An aspartate on a helix of the Xanthomonadales dehydratase sits at the center of this binding site, with a histidine next to it and hydrophobic side chains nearby. The binder is a nanobody (VHH).

Target sequence: MEFVVGHDHPSLPGHFPGRPLVPGVLVLDHVLAAIELRHGPLGALRLPQVKFASPLLPGEAARVELEGGAPRWRFRVLRDATLIASGEVVQS

Starting nanobody: QLQLVESGGGLVQAGGSLRLSCTASGSADLMGWFRQGPGKEREFVAVIMADEGSPYYVDSVKGRFTISRDNAKNTLYLQMNSLKSEDTAVYYCAAKNHGSLTWQYWGKGTRVTVSS

Computed backbone of the complex, before any changes:
Amino acid sequence: MEFVVGHDHPSLPGHFPGRPLVPGVLVLDHVLAAIELRHGPLGALRLPQVKFASPLLPGEAARVELEGGAPRWRFRVLRDATLIASGEVVQS
Amino acid sequence: QLQLVESGGGLVQAGGSLRLSCTASGSADLMGWFRQGPGKEREFVAVIMADEGSPYYVDSVKGRFTISRDNAKNTLYLQMNSLKSEDTAVYYCAAKNHGSLTWQYWGKGTRVTVSS
């Protein structure tokens, strides 16, 4: 699942005024949306592991790759071959 | 406590259109629509981020439904076109903050009935 965070996103101006980076919580929002698209509405979730390996800039295309299924997903967020983020989501 | 109130539900013939609204008592980071059909579990319909740059739709509604929001009015919309009988459900508005692992706030729902 691909996504782009726009330059006008409301949370960007307060992060890095000259060259804003996409906050990690926005990347996670897209990961969770990708899981909900596959599995449907989820109950309580836990995020036992998240690593942010590289920055993502507004306007850059990224994609969410998911492995596994309920109750446990592993995710990667990639820009081309570059790992942006990885981790695990667990349904409680 | 954020309050969400849905409106716009009703009875419509198959092939018709309907627009749902959800008014929030304050701002929210993410907002979305869910639905629960007769005898079915609640399902995800659509979600929109604050910038409207990346709305997500369940495949069964892609090309027929459009989610949008007016942040100045704290209002979420769902334009439903080419309605089918399988779209009959109670539609729920939901909201959460960025990074939240659960949808924190829910409306009471608005009923949509699509007749053949």

All structures and effects on binding are computed rather than measured, and reflect how a structure prediction model judges the interface. Residues are numbered sequentially along each chain, not by an antibody scheme.

In the starting model, that aspartate, target D29, touches binder L30 and M49 and forms hydrogen bonds with binder H98 and the backbone of G99. Along the same helix, binder Y56 hydrogen bonds to target H30, and binder W103 to target E36.

## Round 1: L30I + T102Q

L30I + T102Q ranks higher than the start and becomes the running best. Binder I30 lies against target D29, as the leucine does. In the third binding loop (CDR3), T102 has no stable partner, whereas the longer Q102 reaches target A44. Neighboring L101 gives up target L32 but gains a backbone-to-backbone hydrogen bond with target L45. Better seating of CDR3 may explain the gain, though neither mutation is tested alone.

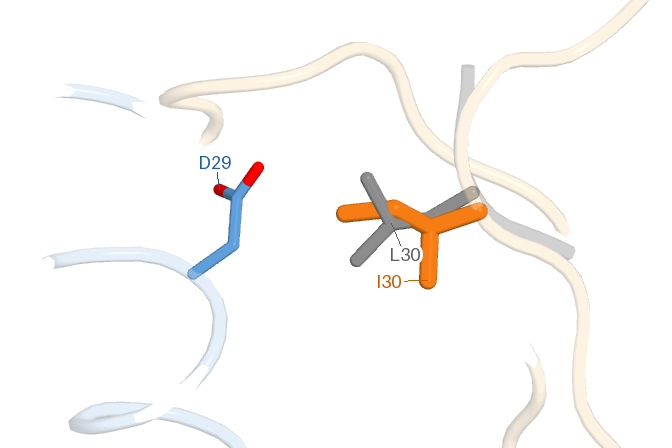
L30I beside target D29, with the old side chain in gray, the new one in orange and the target residue in blue. Each close-up shows one of several predicted models, with close polar atoms joined by dashes; the discussion ignores those that don't recur across predictions.

## Round 2: A50V

With A50V, predicted affinity is higher, and the mutation is carried forward. Binder A50, in the second binding loop (CDR2), rests on target P10, yet the valine has no lasting target contact. Binder Y56 also loses touch with target A33. The contacts do not explain this improvement.

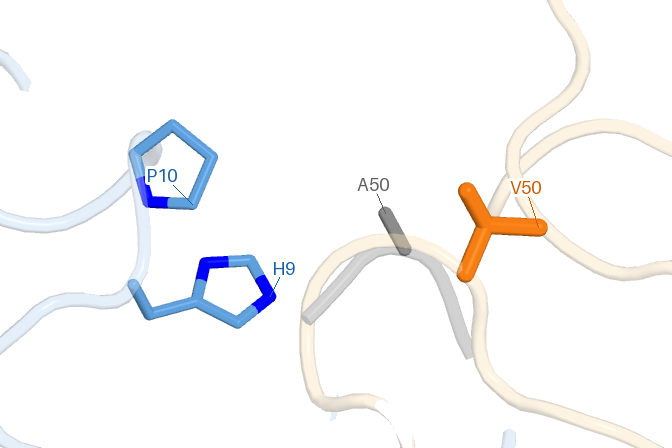
A50V with target H9 and P10.

## Round 3: S54T

The S54T variant is expected to be a stronger binder and becomes the running best. Binder S54 by now only grazes target V4, while T54 settles against target H30 and binder Y56 regains target A33. Threonine keeps the hydroxyl and adds a methyl group, which plausibly gives CDR2 a closer fit against the histidine ring.

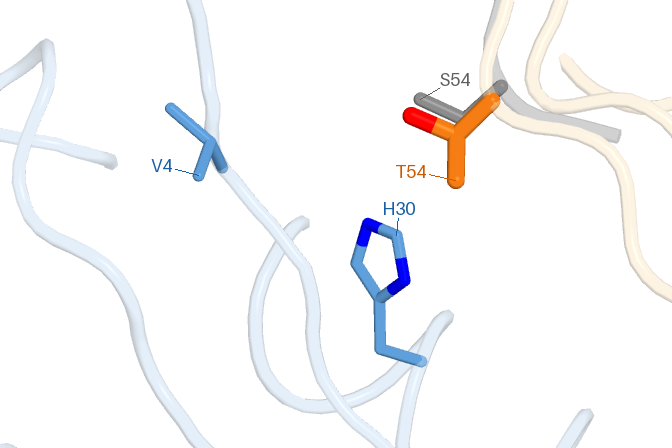
S54T with target V4 and H30.

## Round 4: H98L

H98L is strongly disfavored by the calculation and is dropped. Binder H98 lies against target V25 and L26 while hydrogen bonding to D29, so its ring serves both a nonpolar patch and a charged neighbor. A leucine side chain cannot make that bond. This is a likely cause, but the variant has no reliably modelled placement, so its contacts are unknown.

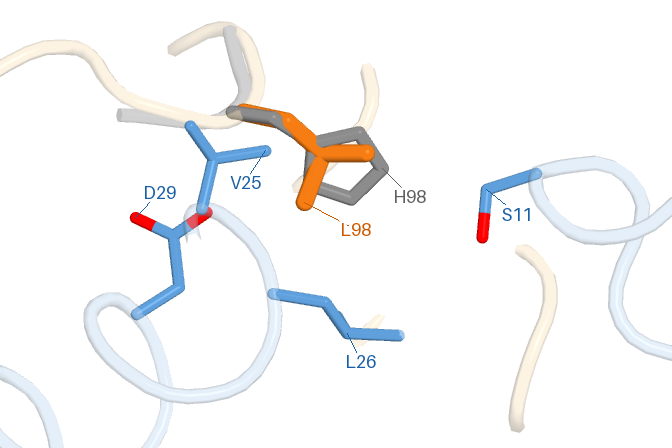
H98L with target S11, V25, L26 and D29.

## Round 5: E52D + H98L

E52D + H98L ranks far lower than the running best, which stands. Before mutation, binder E52 touches and hydrogen bonds to target H30, and the shorter aspartate may not reach as far. The binding mode is again uncertain. Because H98L alone already produces a large drop, this round says little about E52D.

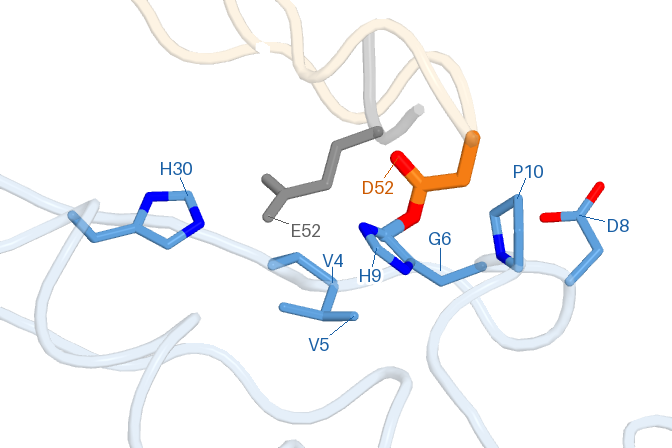
E52D among target residues including D8, H9, P10 and H30.

## Round 6: E52M

Predicted affinity is lower with E52M, and it is not kept. Binder M52 touches target V5, H9 and H30 but lacks the glutamate's hydrogen bond to H30. Packing is also lost between binder T54, Y56 and W103 and target H30, A33 and E36, respectively. Broader nonpolar contact apparently does not replace the polar interaction.

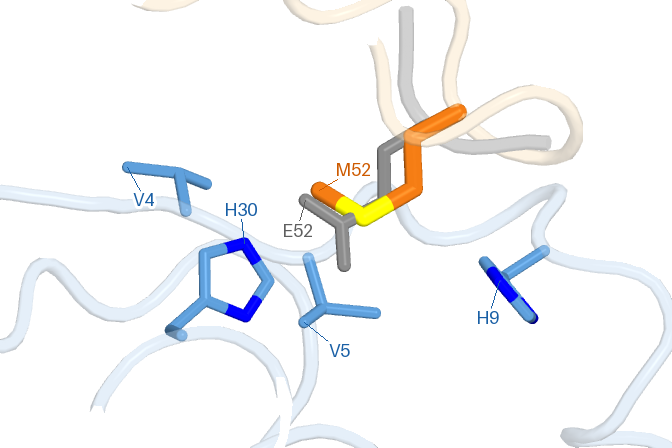
E52M with target V4, V5, H9 and H30.

## Round 7: H98R + L101M

The H98R + L101M variant is expected to be a much weaker binder and is set aside. Binder R98 stays against target V25 and L26 and forms a salt bridge with D29. Binder M101 keeps the leucine's contacts and adds target L32, while binder E52 gains target H9. These contacts look favorable and do not account for the drop. Ordering longer, more flexible side chains may carry a cost, but the two effects cannot be separated.

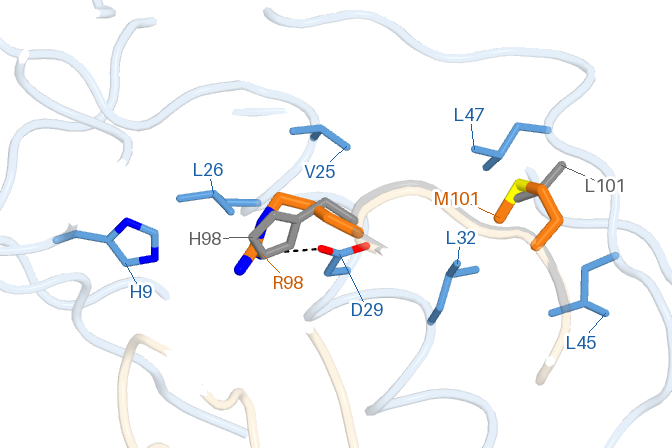
H98R + L101M with target residues including V25, L26, D29, L32, L45 and L47.

## Round 8: I30L + T54A

I30L + T54A ranks far lower, and neither mutation is retained. Binder position 30 returns to leucine and still touches target D29. Binder A54 loses the threonine's contact with target H30, although binder E52 picks up target H9. The loss at position 54 agrees with round 3, but the changed shape at position 30 may also contribute.

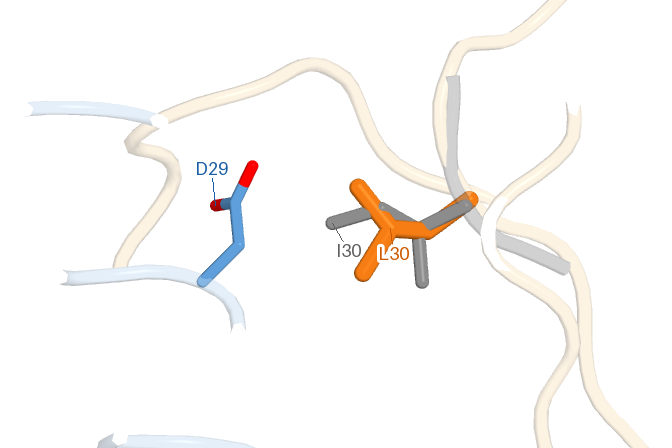
I30L beside target D29.

## Round 9: D51L + E52K

The calculation strongly disfavors D51L + E52K, leaving the running best in place. Binder D51 rests on target H9 and P10, while L51 keeps P10 and makes a backbone hydrogen bond to H9. Binder K52 leaves target H30 for a salt bridge with target D8. Binder T54 also loses H30, and binder L101 gains target R46. Removing both acids and adding a positive charge may draw CDR2 away from the histidine, though each mutation's share is unknown.

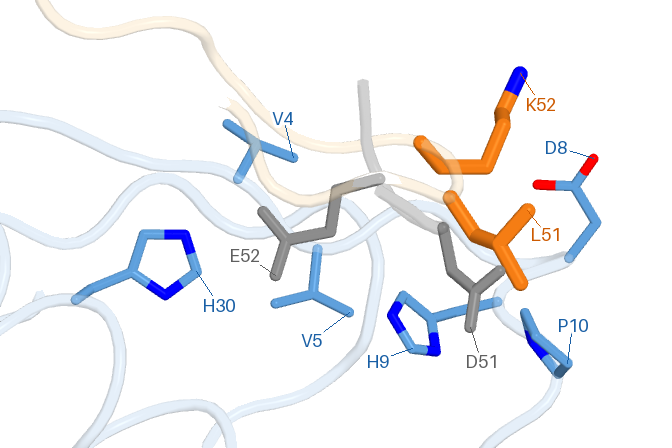
D51L + E52K with target residues including D8, H9, P10 and H30.

## Round 10: M49H

M49H lowers predicted affinity and is discarded. Both binder side chains lie against target D29 and H30, so the contacts alone offer no explanation. A flexible, nonpolar methionine may fit this helix surface better than a polar ring that gains no hydrogen bond.

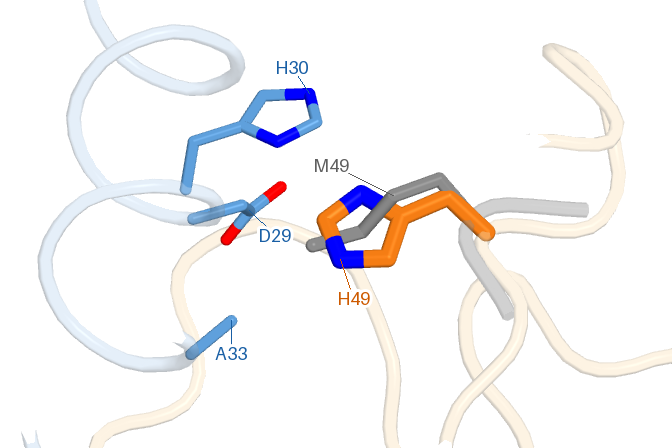
M49H with target D29, H30 and A33.

## Round 11: L101F

L101F ranks lower, so the leucine stays. Binder F101 still touches target L45 and L47 and adds L32, but the backbone hydrogen bond with L45 disappears. The bulkier ring may shift the CDR3 main chain out of line with the target loop, costing more than the extra hydrophobic contact returns.

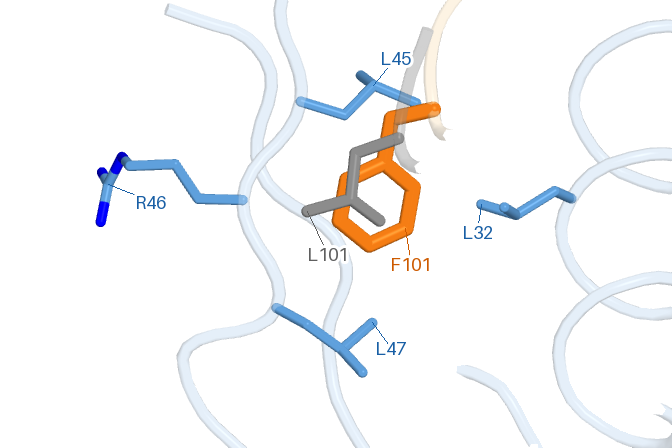
L101F with target L32, L45, R46 and L47.

## Round 12: E52L

E52L is expected to give a weaker binder and is not adopted. Binder L52 touches target V5, with neither packing nor a hydrogen bond to target H30. Binder T54, Y56 and W103 lose the same contacts as in round 6. Both nonpolar replacements thus suggest that the glutamate's polar link to H30 matters.

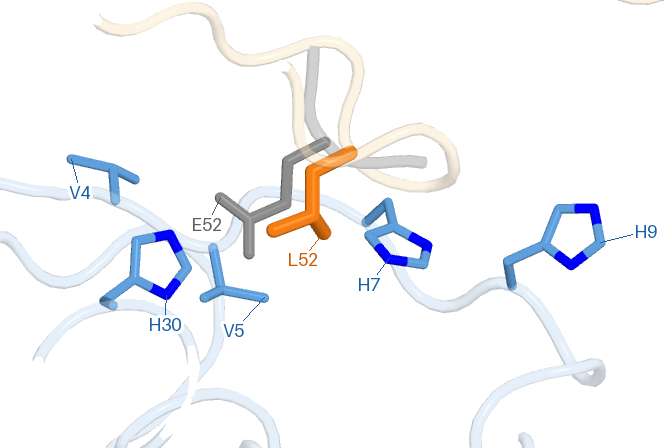
E52L with target residues including V5, H9 and H30.

## Round 13: K96I

Predicted affinity is far lower with K96I, and the lysine is retained. Binder K96, at the base of CDR3, only brushes target L32 and E36, yet the isoleucine variant cannot be placed on the target with confidence. Such light contact does not explain the size of the effect. The lysine may support the loop's shape or offset the negative charge of E36.

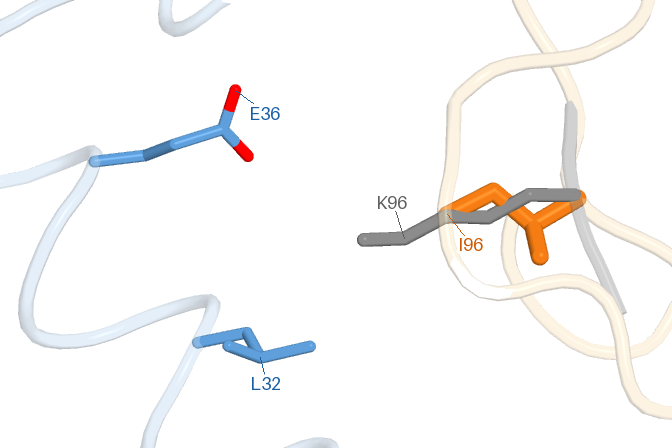
K96I, with the variant laid onto the earlier design's pose, beside target L32 and E36.

## Round 14: E52D + Y56F

E52D + Y56F is disfavored by the calculation and goes no further. Binder D52 touches target H9 instead of H30. Binder F56 keeps target M1, H30 and L37 and trades A33 for F3, but has no hydroxyl to bond with H30. Binder M49 also loses target D29, and binder T54 loses target H30. Each mutation removes a hydrogen bond to the histidine, so either or both could be responsible.

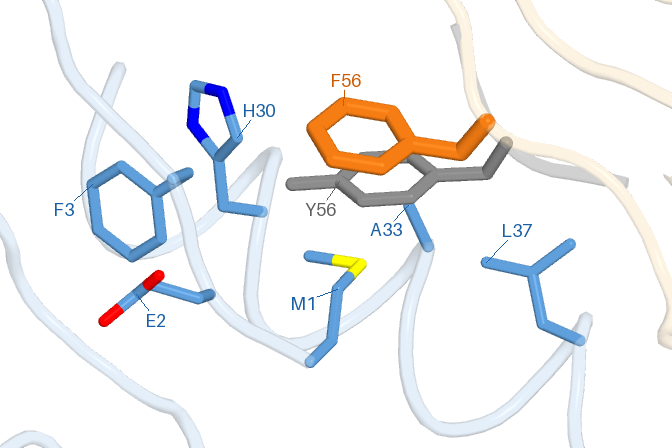
Y56F with target residues including M1, F3, H30, A33 and L37.

## Round 15: M49F + S100A

M49F + S100A ranks about level with the running best, which is unchanged. Binder F49 keeps target D29 and H30 and adds A33. Binder S100 skims target L32, and A100 is similarly marginal near D29 and L32.

Binder T54, Y56 and W103 lose the same packing as in rounds 6 and 12. The new ring may compensate, or those losses may matter less than the hydrogen bond from binder E52.

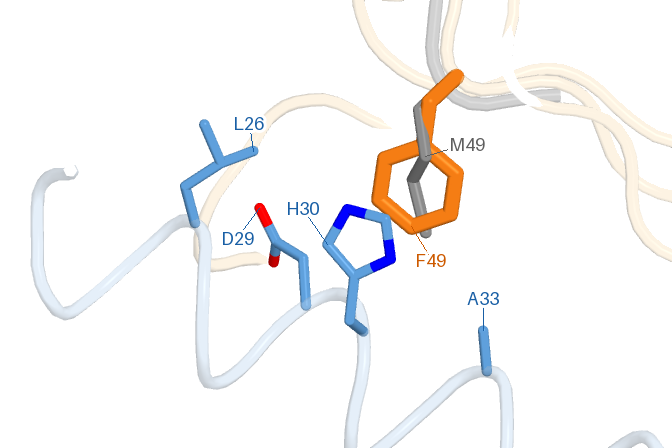
M49F with target L26, D29, H30 and A33.

## Round 16: I30R + L101S

The I30R + L101S variant is expected to be a much weaker binder and is rejected. No dependable arrangement of the complex emerges. Serine lacks the hydrophobic bulk that binder L101 sets against target L45 and L47. Arginine may be too large where binder I30 meets target D29, despite its complementary charge. Either could underlie the result.

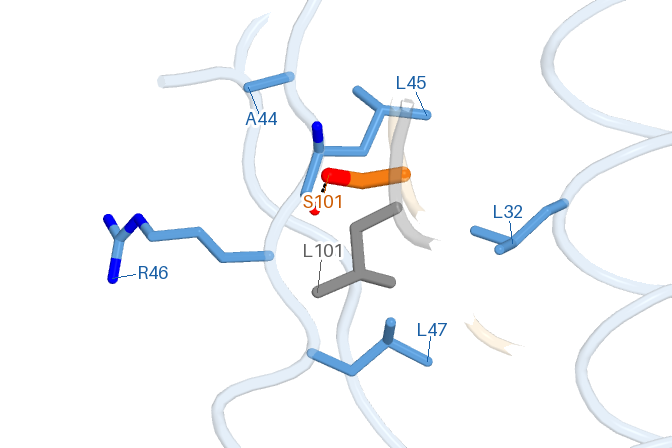
L101S with target L32, A44, L45, R46 and L47.

## What the predictions favor

The best design overall carries L30I + A50V + S54T + T102Q. It ranks far higher than the start, and its interface is predicted with confidence.

Final nanobody: QLQLVESGGGLVQAGGSLRLSCTASGSADIMGWFRQGPGKEREFVAVIMVDEGTPYYVDSVKGRFTISRDNAKNTLYLQMNSLKSEDTAVYYCAAKNHGSLQWQYWGKGTRVTVSS

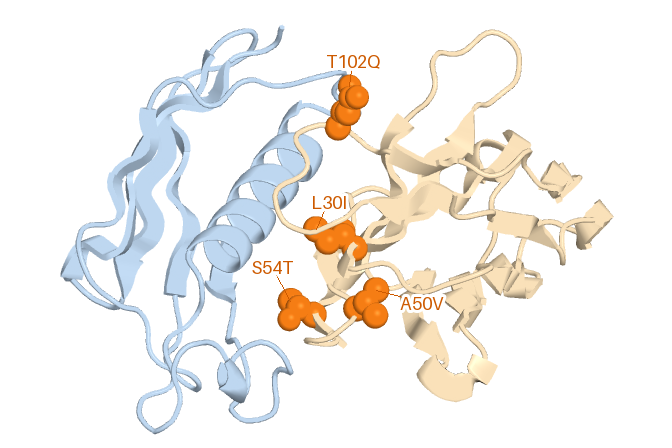
The final complex, with the target in pale blue, the binder in pale orange and side chains that differ from the start as orange spheres.

The predictions favor hydrogen bonds to target D29 and H30, surrounded by close packing. For D29, that means histidine at binder position 98 and the backbone of G99, flanked by nonpolar I30 and M49. For H30, it means glutamate at binder position 52, tyrosine at 56 and the compact threonine at 54.

Around this center, binder L101 supplies an aliphatic side chain for target L45 and L47 and a backbone bond to L45, while binder Q102 reaches target A44. Binder W103 hydrogen bonds to target E36, and hydrophobic binder F34, F44 and V58 cover the patch formed by target E36, L37 and P41. Binder V50 and K96 are favored despite little direct contact.

The calculation disfavors nonpolar replacements for binder E52, K96 and H98, histidine at 49 and phenylalanine at 101. Variants that add a salt bridge through binder R98 or K52 also rank far lower, although each carries a second mutation. Keeping the existing hydrogen bonds generally appears to serve predicted affinity better than trading them for additional contacts.